Client: The target is an MqsR family toxin of a type II toxin-antitoxin system from Pseudomonadota: MPVKRTPHHDLKAIQAKFADVDTLEITSKAARDAQKIGYSLEDIVDVVQALEPGDFIKSETAHNPPNHRLWHDTYNIPCDGLWLYLKFAGETLIDVVLTSFKEV

The starting antibody Fv, numbered sequentially along each chain, is: VH: QVQLVQSGAEVKKPGSSVKVSCKASGYDFSSSAISWVRQAPGQGLEYLGYILVYDGKANYNDKFKGRVTITADKSTSTAYMELSSLRSEDTAVYYCARPIAFPIKGPGGVWGQGTMVTVSS VL: DVVMTQSPLSLPVTLGQPASISCRSSQSLQHNGGSNQLYWFQQRPGQSPRRLIYKASNRVSGVPDRFSGSGSGTDFTLKISRVEAEDVGVYYCMQDLQGPLTFGQGTKLEIK

Backbone model:
Amino acid sequence: MPVKRTPHHDLKAIQAKFADVDTLEITSKAARDAQKIGYSLEDIVDVVQALEPGDFIKSETAHNPPNHRLWHDTYNIPCDGLWLYLKFAGETLIDVVLTSFKEV
Amino acid sequence: QVQLVQSGAEVKKPGSSVKVSCKASGYDFSSSAISWVRQAPGQGLEYLGYILVYDGKANYNDKFKGRVTITADKSTSTAYMELSSLRSEDTAVYYCARPIAFPIKGPGGVWGQGTMVTVSS
Amino acid sequence: DVVMTQSPLSLPVTLGQPASISCRSSQSLQHNGGSNQLYWFQQRPGQSPRRLIYKASNRVSGVPDRFSGSGSGTDFTLKISRVEAEDVGVYYCMQDLQGPLTFGQGTKLEIK
Repeated sequence: MPVKRTPHHDLKAIQAKFADVDTLEITSKAARDAQKIGYSLEDIVDVVQALEPGDFIKSETAHNPPNHRLWHDTYNIPCDGLWLYLKFAGETLIDVVLTSFKEV
Repeated sequence: QVQLVQSGAEVKKPGSSVKVSCKASGYDFSSSAISWVRQAPGQGLEYLGYILVYDGKANYNDKFKGRVTITADKSTSTAYMELSSLRSEDTAVYYCARPIAFPIKGPGGVWGQGTMVTVSS
Repeated sequence: DVVMTQSPLSLPVTLGQPASISCRSSQSLQHNGGSNQLYWFQQRPGQSPRRLIYKASNRVSGVPDRFSGSGSGTDFTLKISRVEAEDVGVYYCMQDLQGPLTFGQGTKLEIK
């Protein structure tokens, strides 16, 4: 299964797409997990905007069910002494969603 | 406007306790965190800990373990920091703040105005 | 705990001249060869601290461009290209790579 050491979804494009709460595409689970550790939707947008290439961990295709066109881009970003795990999933930028926002 | 407004100055005797309040407004307090920092006269900033308001989970700097308690009351949008067994070296201005490192790109956390706590015999 | 050491602790500067403040951490603040979890704060007399620089080199919106941050790993610098009267205060570096959050001792900038 493909795993890449570069983002599948261009980070700058993700940041442009998710530039405010009204354009943020996020799952209910990710939003709730963020809430539990003190991050509102506006805070999530801010964290997305602060991602840097060095925060990138890996990109891999979906495994359950397998879909080699559905890419998961994983980032870890430290913030206020927490390590945050963010994951963006989609086939293209049009359908990409923030599916994880939690403590590592 | 996001604001943190703290309780007034206190004068305390060694061995007693102090509880400083921090009332939040202008944002979703129940899904937030509040950090506490102090500054002794003529000295730098020292981090005490934080609370995740959603579930009331607090995390403390080990230096103050056993003496500091951080709590929050969602119904009043107020966080509290209590420091027990006070010593003269606890004399400081105590600040509450929204988490200090975020909003990551913006002007930073919002800080309360500070509460002077003086510990003297 | 990550220890943050600033120098100098006192910095008298002539108006219009540059100022430079150093911060060193006891361990690398760099995440995966990328982000440096280092922040610079300014505390004007009688005020709460405010953030100037995030992630070592990024200027917060509204901060004058005479302020710049640089450095990586364990060694970081805040520079003011031309000091103005309003820049008087104490400057702190801070790390958020791991808890507890820790600050440098502060550098008091004064106009001489």

Consultant: All structures and binding changes here are predictions, not measurements.

Client: What does VL Gly99Pro do?

Consultant: The glycine only grazes target Gly81. The mutant is predicted to bind worse. No reliable pose emerges, so the cause is unclear.

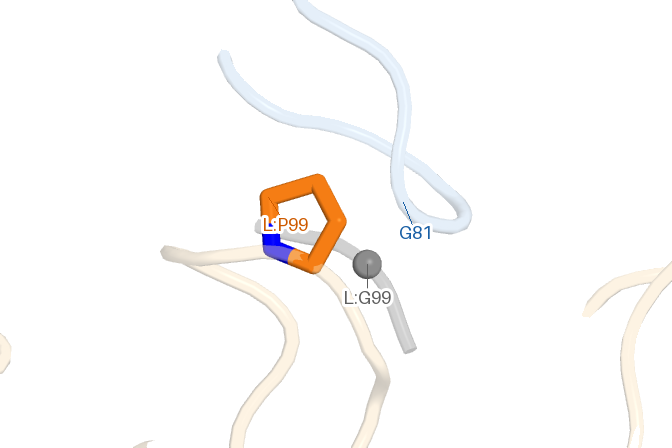
VL Gly99Pro, with the old residue gray, the new one orange and target Gly81 blue. These views use one predicted model apiece and draw its polar contacts as dashes; the text goes by what most predictions agree on, which may be fewer bonds.

Client: And VH Tyr50Phe/VL Ser35Asp?

Consultant: The tyrosine brushes target Leu82, and the serine hydrogen-bonds to target Glu52. Predicted affinity falls. Aspartate might repel Glu52, but the pose is uncertain and either mutation could be responsible.

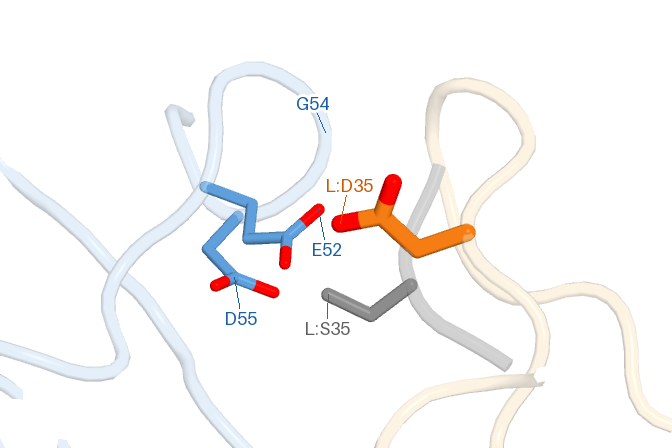
VL Ser35Asp with target Glu52, Gly54 and Asp55.

Client: What about VH Tyr54Gly?

Consultant: This ring rests against target Gln35 and Lys36. Predicted binding is reduced. Its packing may matter in this background, though there is no dependable pose to check.

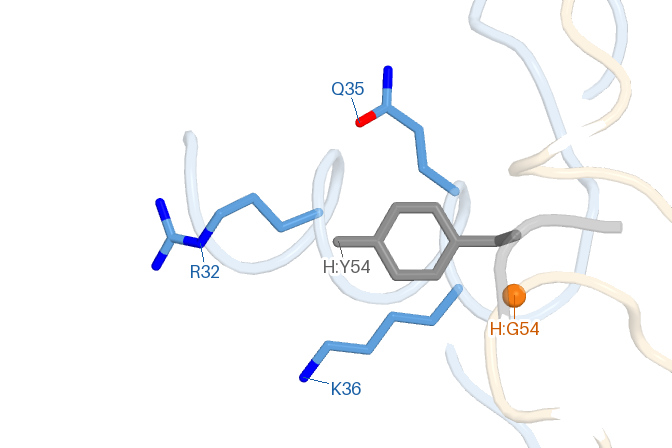
VH Tyr54Gly with target Arg32, Gln35 and Lys36.

Client: How does VH Ala33Arg fare?

Consultant: The alanine hardly reaches target Gly38. This mutant is predicted to bind better and becomes the incumbent, the design that further mutations build on. Arginine hydrogen-bonds to the backbone of target Asp80 and packs against Asp80 and Leu82. Its length and positive charge probably suit that acidic loop.

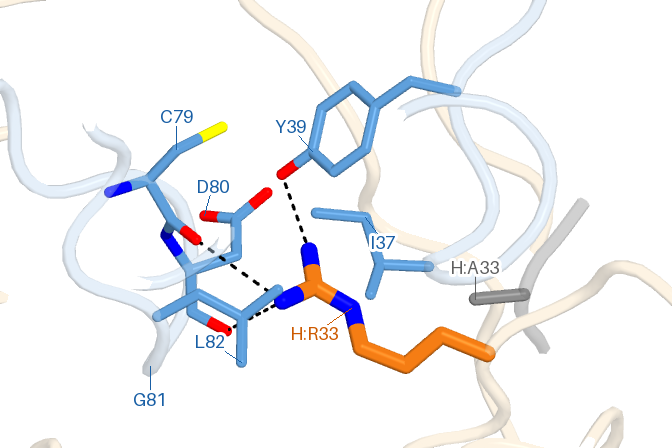
VH Ala33Arg with target Asp80 and Leu82.

Client: And VL Tyr39Lys?

Consultant: The tyrosine lightly touches target Pro78. The modelled interaction gets weaker. Lysine finds no lasting partner, and VH Phe102 moves off target Ala50 and Ile77, suggesting an indirect effect on CDR-H3.

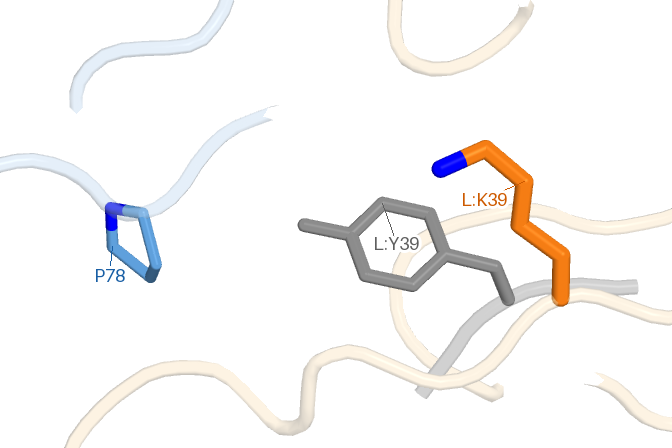
VL Tyr39Lys with target Pro78.

Client: What happens with VH Ala101Met/VL His31Tyr/VL Asp96Tyr?

Consultant: On the target, the alanine skims Cys79 and Asp80, the histidine meets Trp83, and the aspartate hydrogen-bonds to the Asp80 and Gly81 backbone. The combination is expected to reduce affinity. Methionine adds packing and VL Tyr31 bonds to target Asn76, but losing the aspartate's hydrogen bonds may outweigh both.

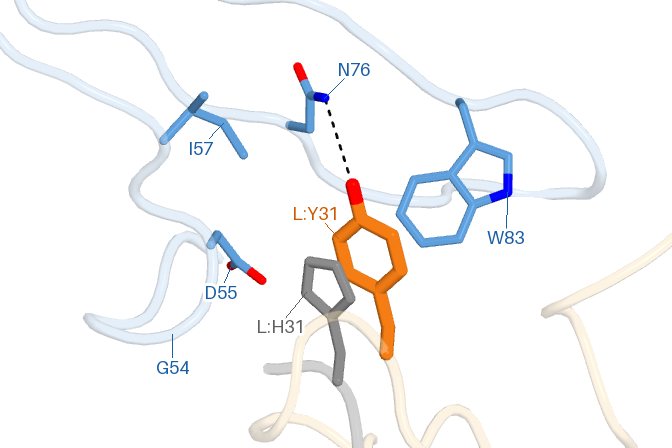
VL His31Tyr with target Asn76 and Trp83.

Client: And VH Ser31Asp/VH Phe102Pro/VL Leu101Ile?

Consultant: The serine grazes target Gln35 and Gly38, the phenylalanine covers Val47, Ala50, Ile77 and Cys79, and the leucine meets Asp80. Predicted affinity falls. Aspartate bonds to Gln35 and isoleucine keeps Asp80, but proline leaves the hydrophobic patch, probably the main cost.

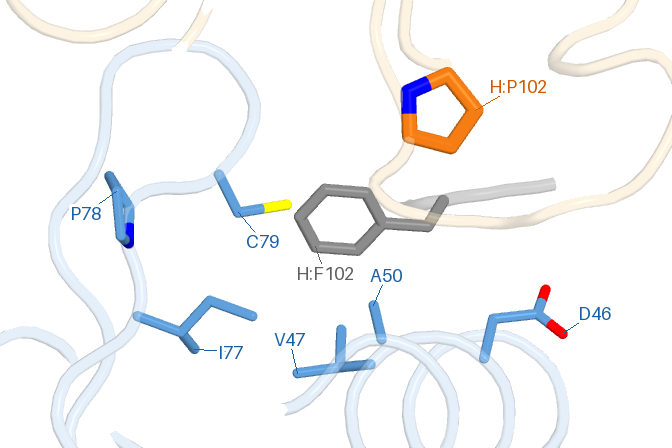
VH Phe102Pro with target Val47, Ala50, Ile77 and Cys79.

Client: What of VH Arg33Phe/VL Leu101Asn?

Consultant: Both old residues contact target Asp80, and the arginine also reaches Leu82. Predicted binding is essentially unchanged, so the incumbent stays. Phenylalanine retains Leu82, while asparagine makes only glancing contacts. New hydrogen bonds elsewhere in VL may offset the one lost.

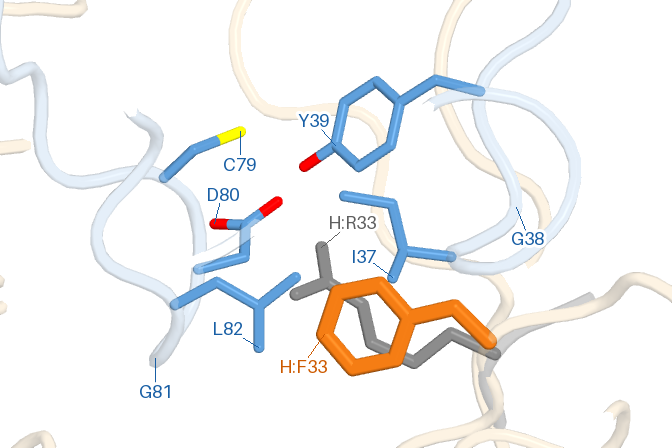
VH Arg33Phe with target Asp80 and Leu82.

Client: How about VL Gly99Ser?

Consultant: In the incumbent, this glycine has no stable target contact. Predicted affinity rises, and the mutation is kept. Serine has none either, so contacts do not explain the gain.

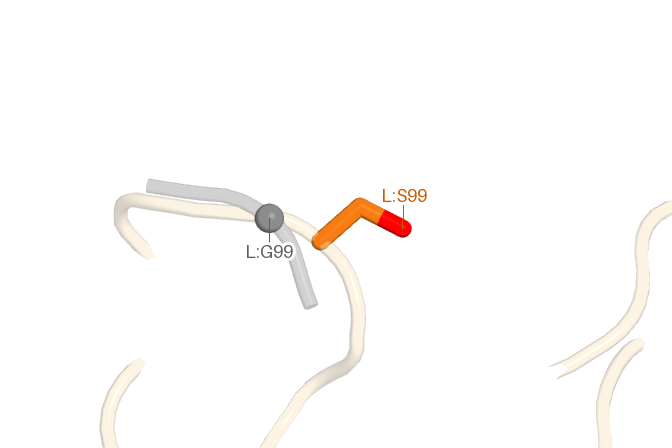
Close-up of VL Gly99Ser.

Client: And VH Pro99Phe/VL Gln37Tyr?

Consultant: The proline lies against target Asp80, the glutamine against Pro78. The modelled interaction gets stronger, and both carry forward. Keeping those contacts, phenylalanine adds target Tyr39, while tyrosine adds Trp83 and a hydrogen bond to Asp55. The rings plausibly fill the interface more fully, though their contributions cannot be separated.

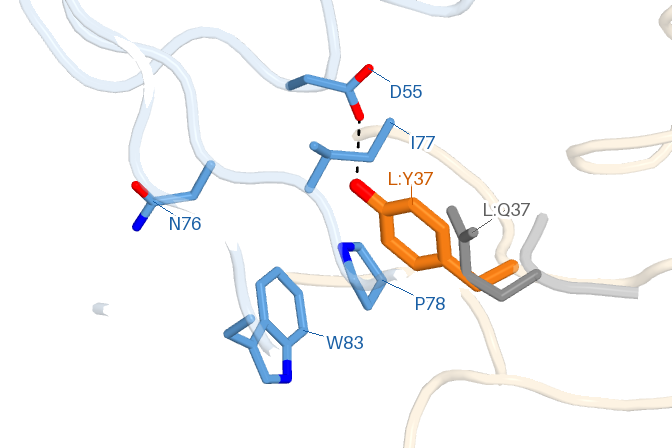
VL Gln37Tyr with target Asp55, Pro78 and Trp83.

Client: What does VH Phe99Glu do?

Consultant: That ring spans target Tyr39 and Asp80. The mutant is predicted to bind worse. Glutamate gives up the packing and puts a negative charge near Asp80, where repulsion is likely.

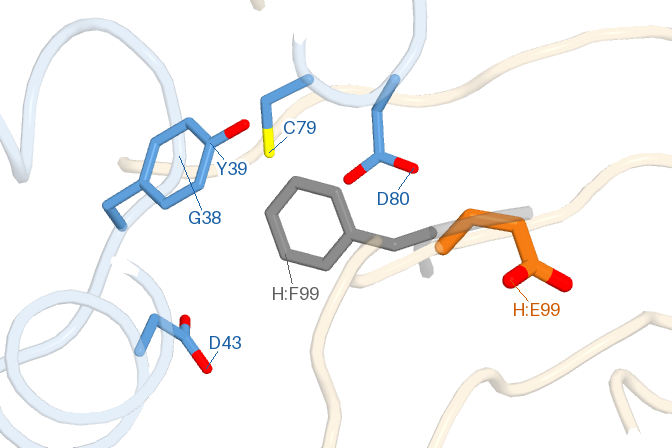
VH Phe99Glu with target Tyr39, Asp43 and Asp80.

Client: And VH Pro103Lys/VL Asn58Asp/VL Asp96Lys?

Consultant: The proline contacts target Asp43 and Asp46, the asparagine bonds to Glu52, and the aspartate holds the Asp80 and Gly81 backbone. Predicted affinity falls sharply. The lysines form salt bridges with target Asp46 and Asp80, but the Glu52 bond disappears and VH Phe99 loses its packing. Pairing charges apparently cannot make up for the disturbed fit.

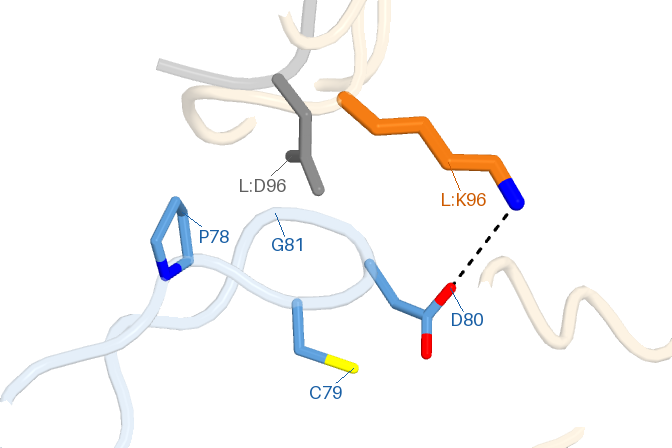
VL Asp96Lys with target Asp80 and Gly81.

Client: What about VH Arg33Ile/VH Phe99Ala/VL Asn58Arg?

Consultant: The arginine holds target Asp80, the phenylalanine touches Tyr39 and Asp80, and the asparagine bonds to Glu52. The modelled interaction gets much weaker. Isoleucine reaches target Tyr39 and the new arginine pairs with Glu52, but both VH positions largely release Asp80, which probably matters more.

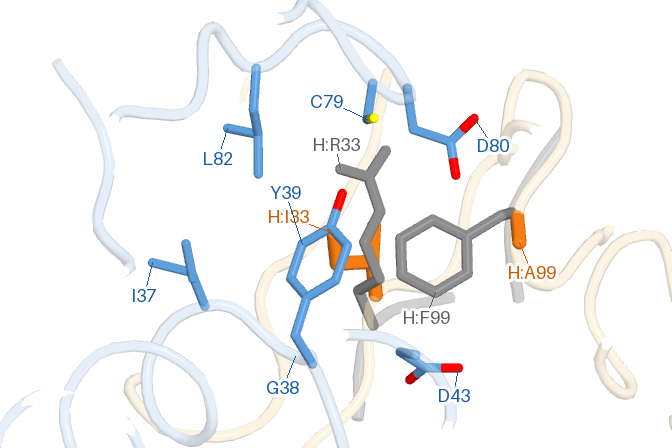
VH Arg33Ile/VH Phe99Ala with target Tyr39 and Asp80.

Client: And VH Arg98Lys/VH Phe99His/VL Gly34Tyr?

Consultant: The arginine pairs with target Asp43 and bonds to the Gly38 backbone, the phenylalanine meets Tyr39 and Asp80, and the glycine brushes Gly54. Predicted binding is about the same, leaving the incumbent in place. Lysine loses both bonds, perhaps balanced by histidine bonding to Asp80 and tyrosine lying across target Glu52, Pro53 and Gly54.

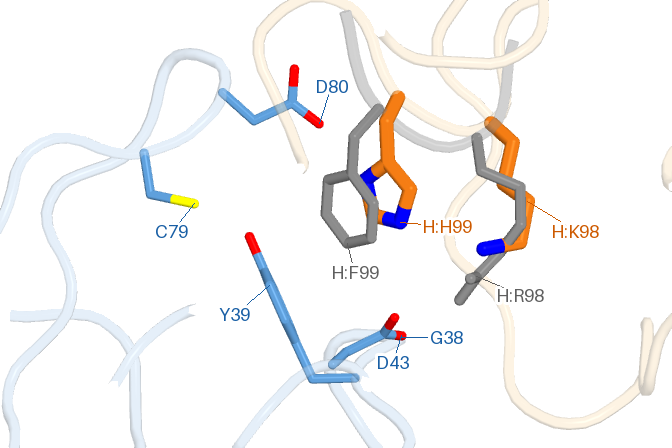
VH Arg98Lys/VH Phe99His with target Gly38, Asp43 and Asp80.

Client: How does VH Tyr54Gly fare in this incumbent?

Consultant: Here the ring packs against target Lys36 alone. Predicted affinity holds roughly level, and the mutation is not kept. Glycine makes no persistent contact. With Gln35 already disengaged, there may be less to lose than before.

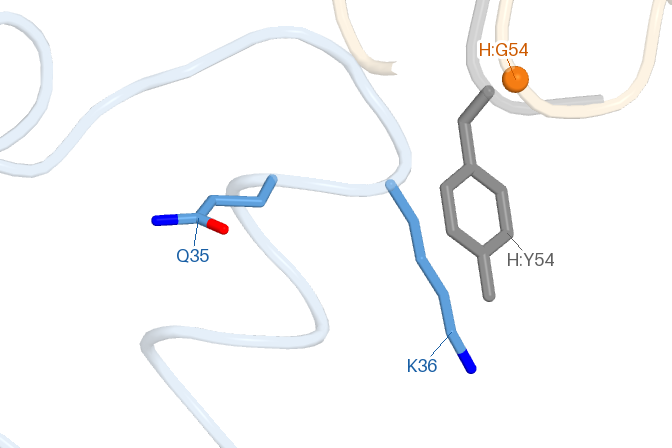
VH Tyr54Gly with target Gln35 and Lys36.

Client: And VH Ile100Asn/VH Phe102Met/VL Lys55Tyr?

Consultant: Both VH residues bond to target Asp80 through their backbones, and the phenylalanine covers the hydrophobic patch. The lysine forms salt bridges with target Glu52 and Asp55. This mutant is predicted to bind far worse. The pose shifts, methionine packs only against target Asp46, and the other two scarcely make contact. Losing several anchors together is the likely cause.

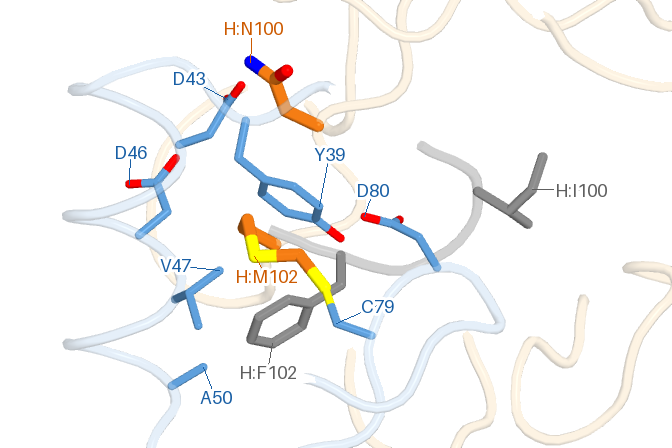
VH Ile100Asn/VH Phe102Met with target Asp46, Val47, Cys79 and Asp80.

Client: What happens with VH Phe99Arg/VH Ile104Asp/VL Ser99Pro?

Consultant: The phenylalanine rests on target Tyr39 and Asp80, while the isoleucine just reaches Asp46 and the serine Gly81. The set is expected to enhance affinity and becomes the incumbent. Arginine takes over the bonds to target Asp43 and Gly38 from VH Arg98, proline packs against Gly81 and Trp83, and aspartate only skims Ala50. VH Arg33 also gains a salt bridge to Asp80.

Charge pairing and packing may both help, but no single mutation can be credited. Proline at VL position 99 lowers predicted affinity in the starting design, so either its setting matters or its companions compensate.

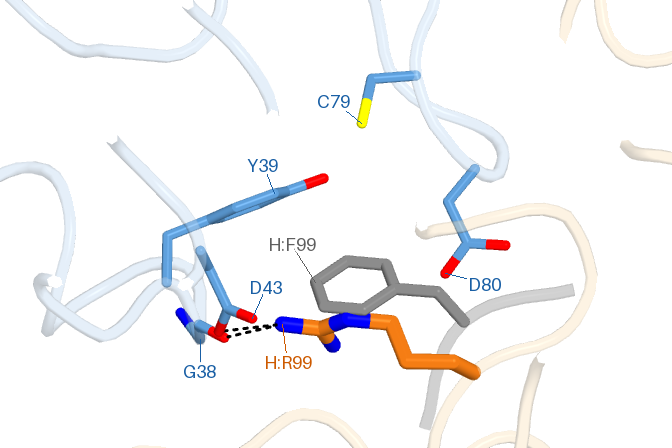
VH Phe99Arg with target Gly38, Asp43 and Asp80.

Client: And VH Tyr54Asn/VH Phe102Leu?

Consultant: The tyrosine contacts target Gln35 and Lys36, and the phenylalanine now sits among Tyr39, Asp43, Asp46, Val47, Cys79 and Asp80. Predicted binding is reduced. Asparagine keeps only Lys36, and leucine makes no stable contact, possibly being too small to span that site.

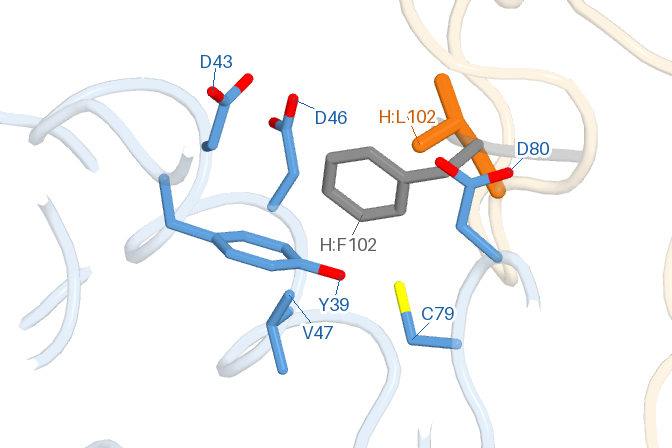
VH Phe102Leu with target Tyr39, Val47 and Cys79.

Client: Which design is best overall?

Consultant: The one carrying VH Ala33Arg/Pro99Arg/Ile104Asp and VL Gln37Tyr/Gly99Pro. It is predicted to bind far better than the start, with a confidently modelled interface: VH: QVQLVQSGAEVKKPGSSVKVSCKASGYDFSSSRISWVRQAPGQGLEYLGYILVYDGKANYNDKFKGRVTITADKSTSTAYMELSSLRSEDTAVYYCARRIAFPDKGPGGVWGQGTMVTVSS VL: DVVMTQSPLSLPVTLGQPASISCRSSQSLQHNGGSNYLYWFQQRPGQSPRRLIYKASNRVSGVPDRFSGSGSGTDFTLKISRVEAEDVGVYYCMQDLQPPLTFGQGTKLEIK

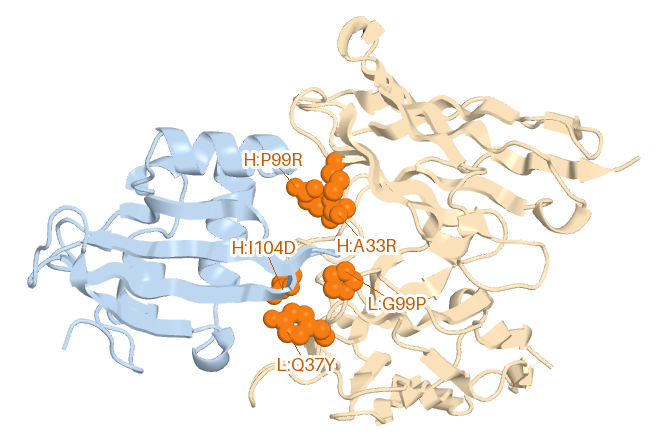
The final complex, with the target pale blue, the binder pale orange and changed side chains as orange spheres.

Client: What does this target want from a binder?

Consultant: The predictions favor arginines at VH 33 and 99, facing target Asp80 and Asp43, and phenylalanine at VH 102 against Val47 and Cys79. Every mutant replacing that ring is predicted to bind worse, though each carries other mutations. They also favor hydrogen bonds to the target's Asp80 loop from VL Asp96 and the backbone of VH 100 and 101. Rings and nonpolar side chains at VL 31, 37, 97 and 99 suit the surface around target Pro78 and Trp83.

They argue against an acid at VH 99, lysine at VL 39, and removing several Asp80 contacts together. Although the site is acidic, added positive charge appears useful only when the surrounding packing and hydrogen bonds survive.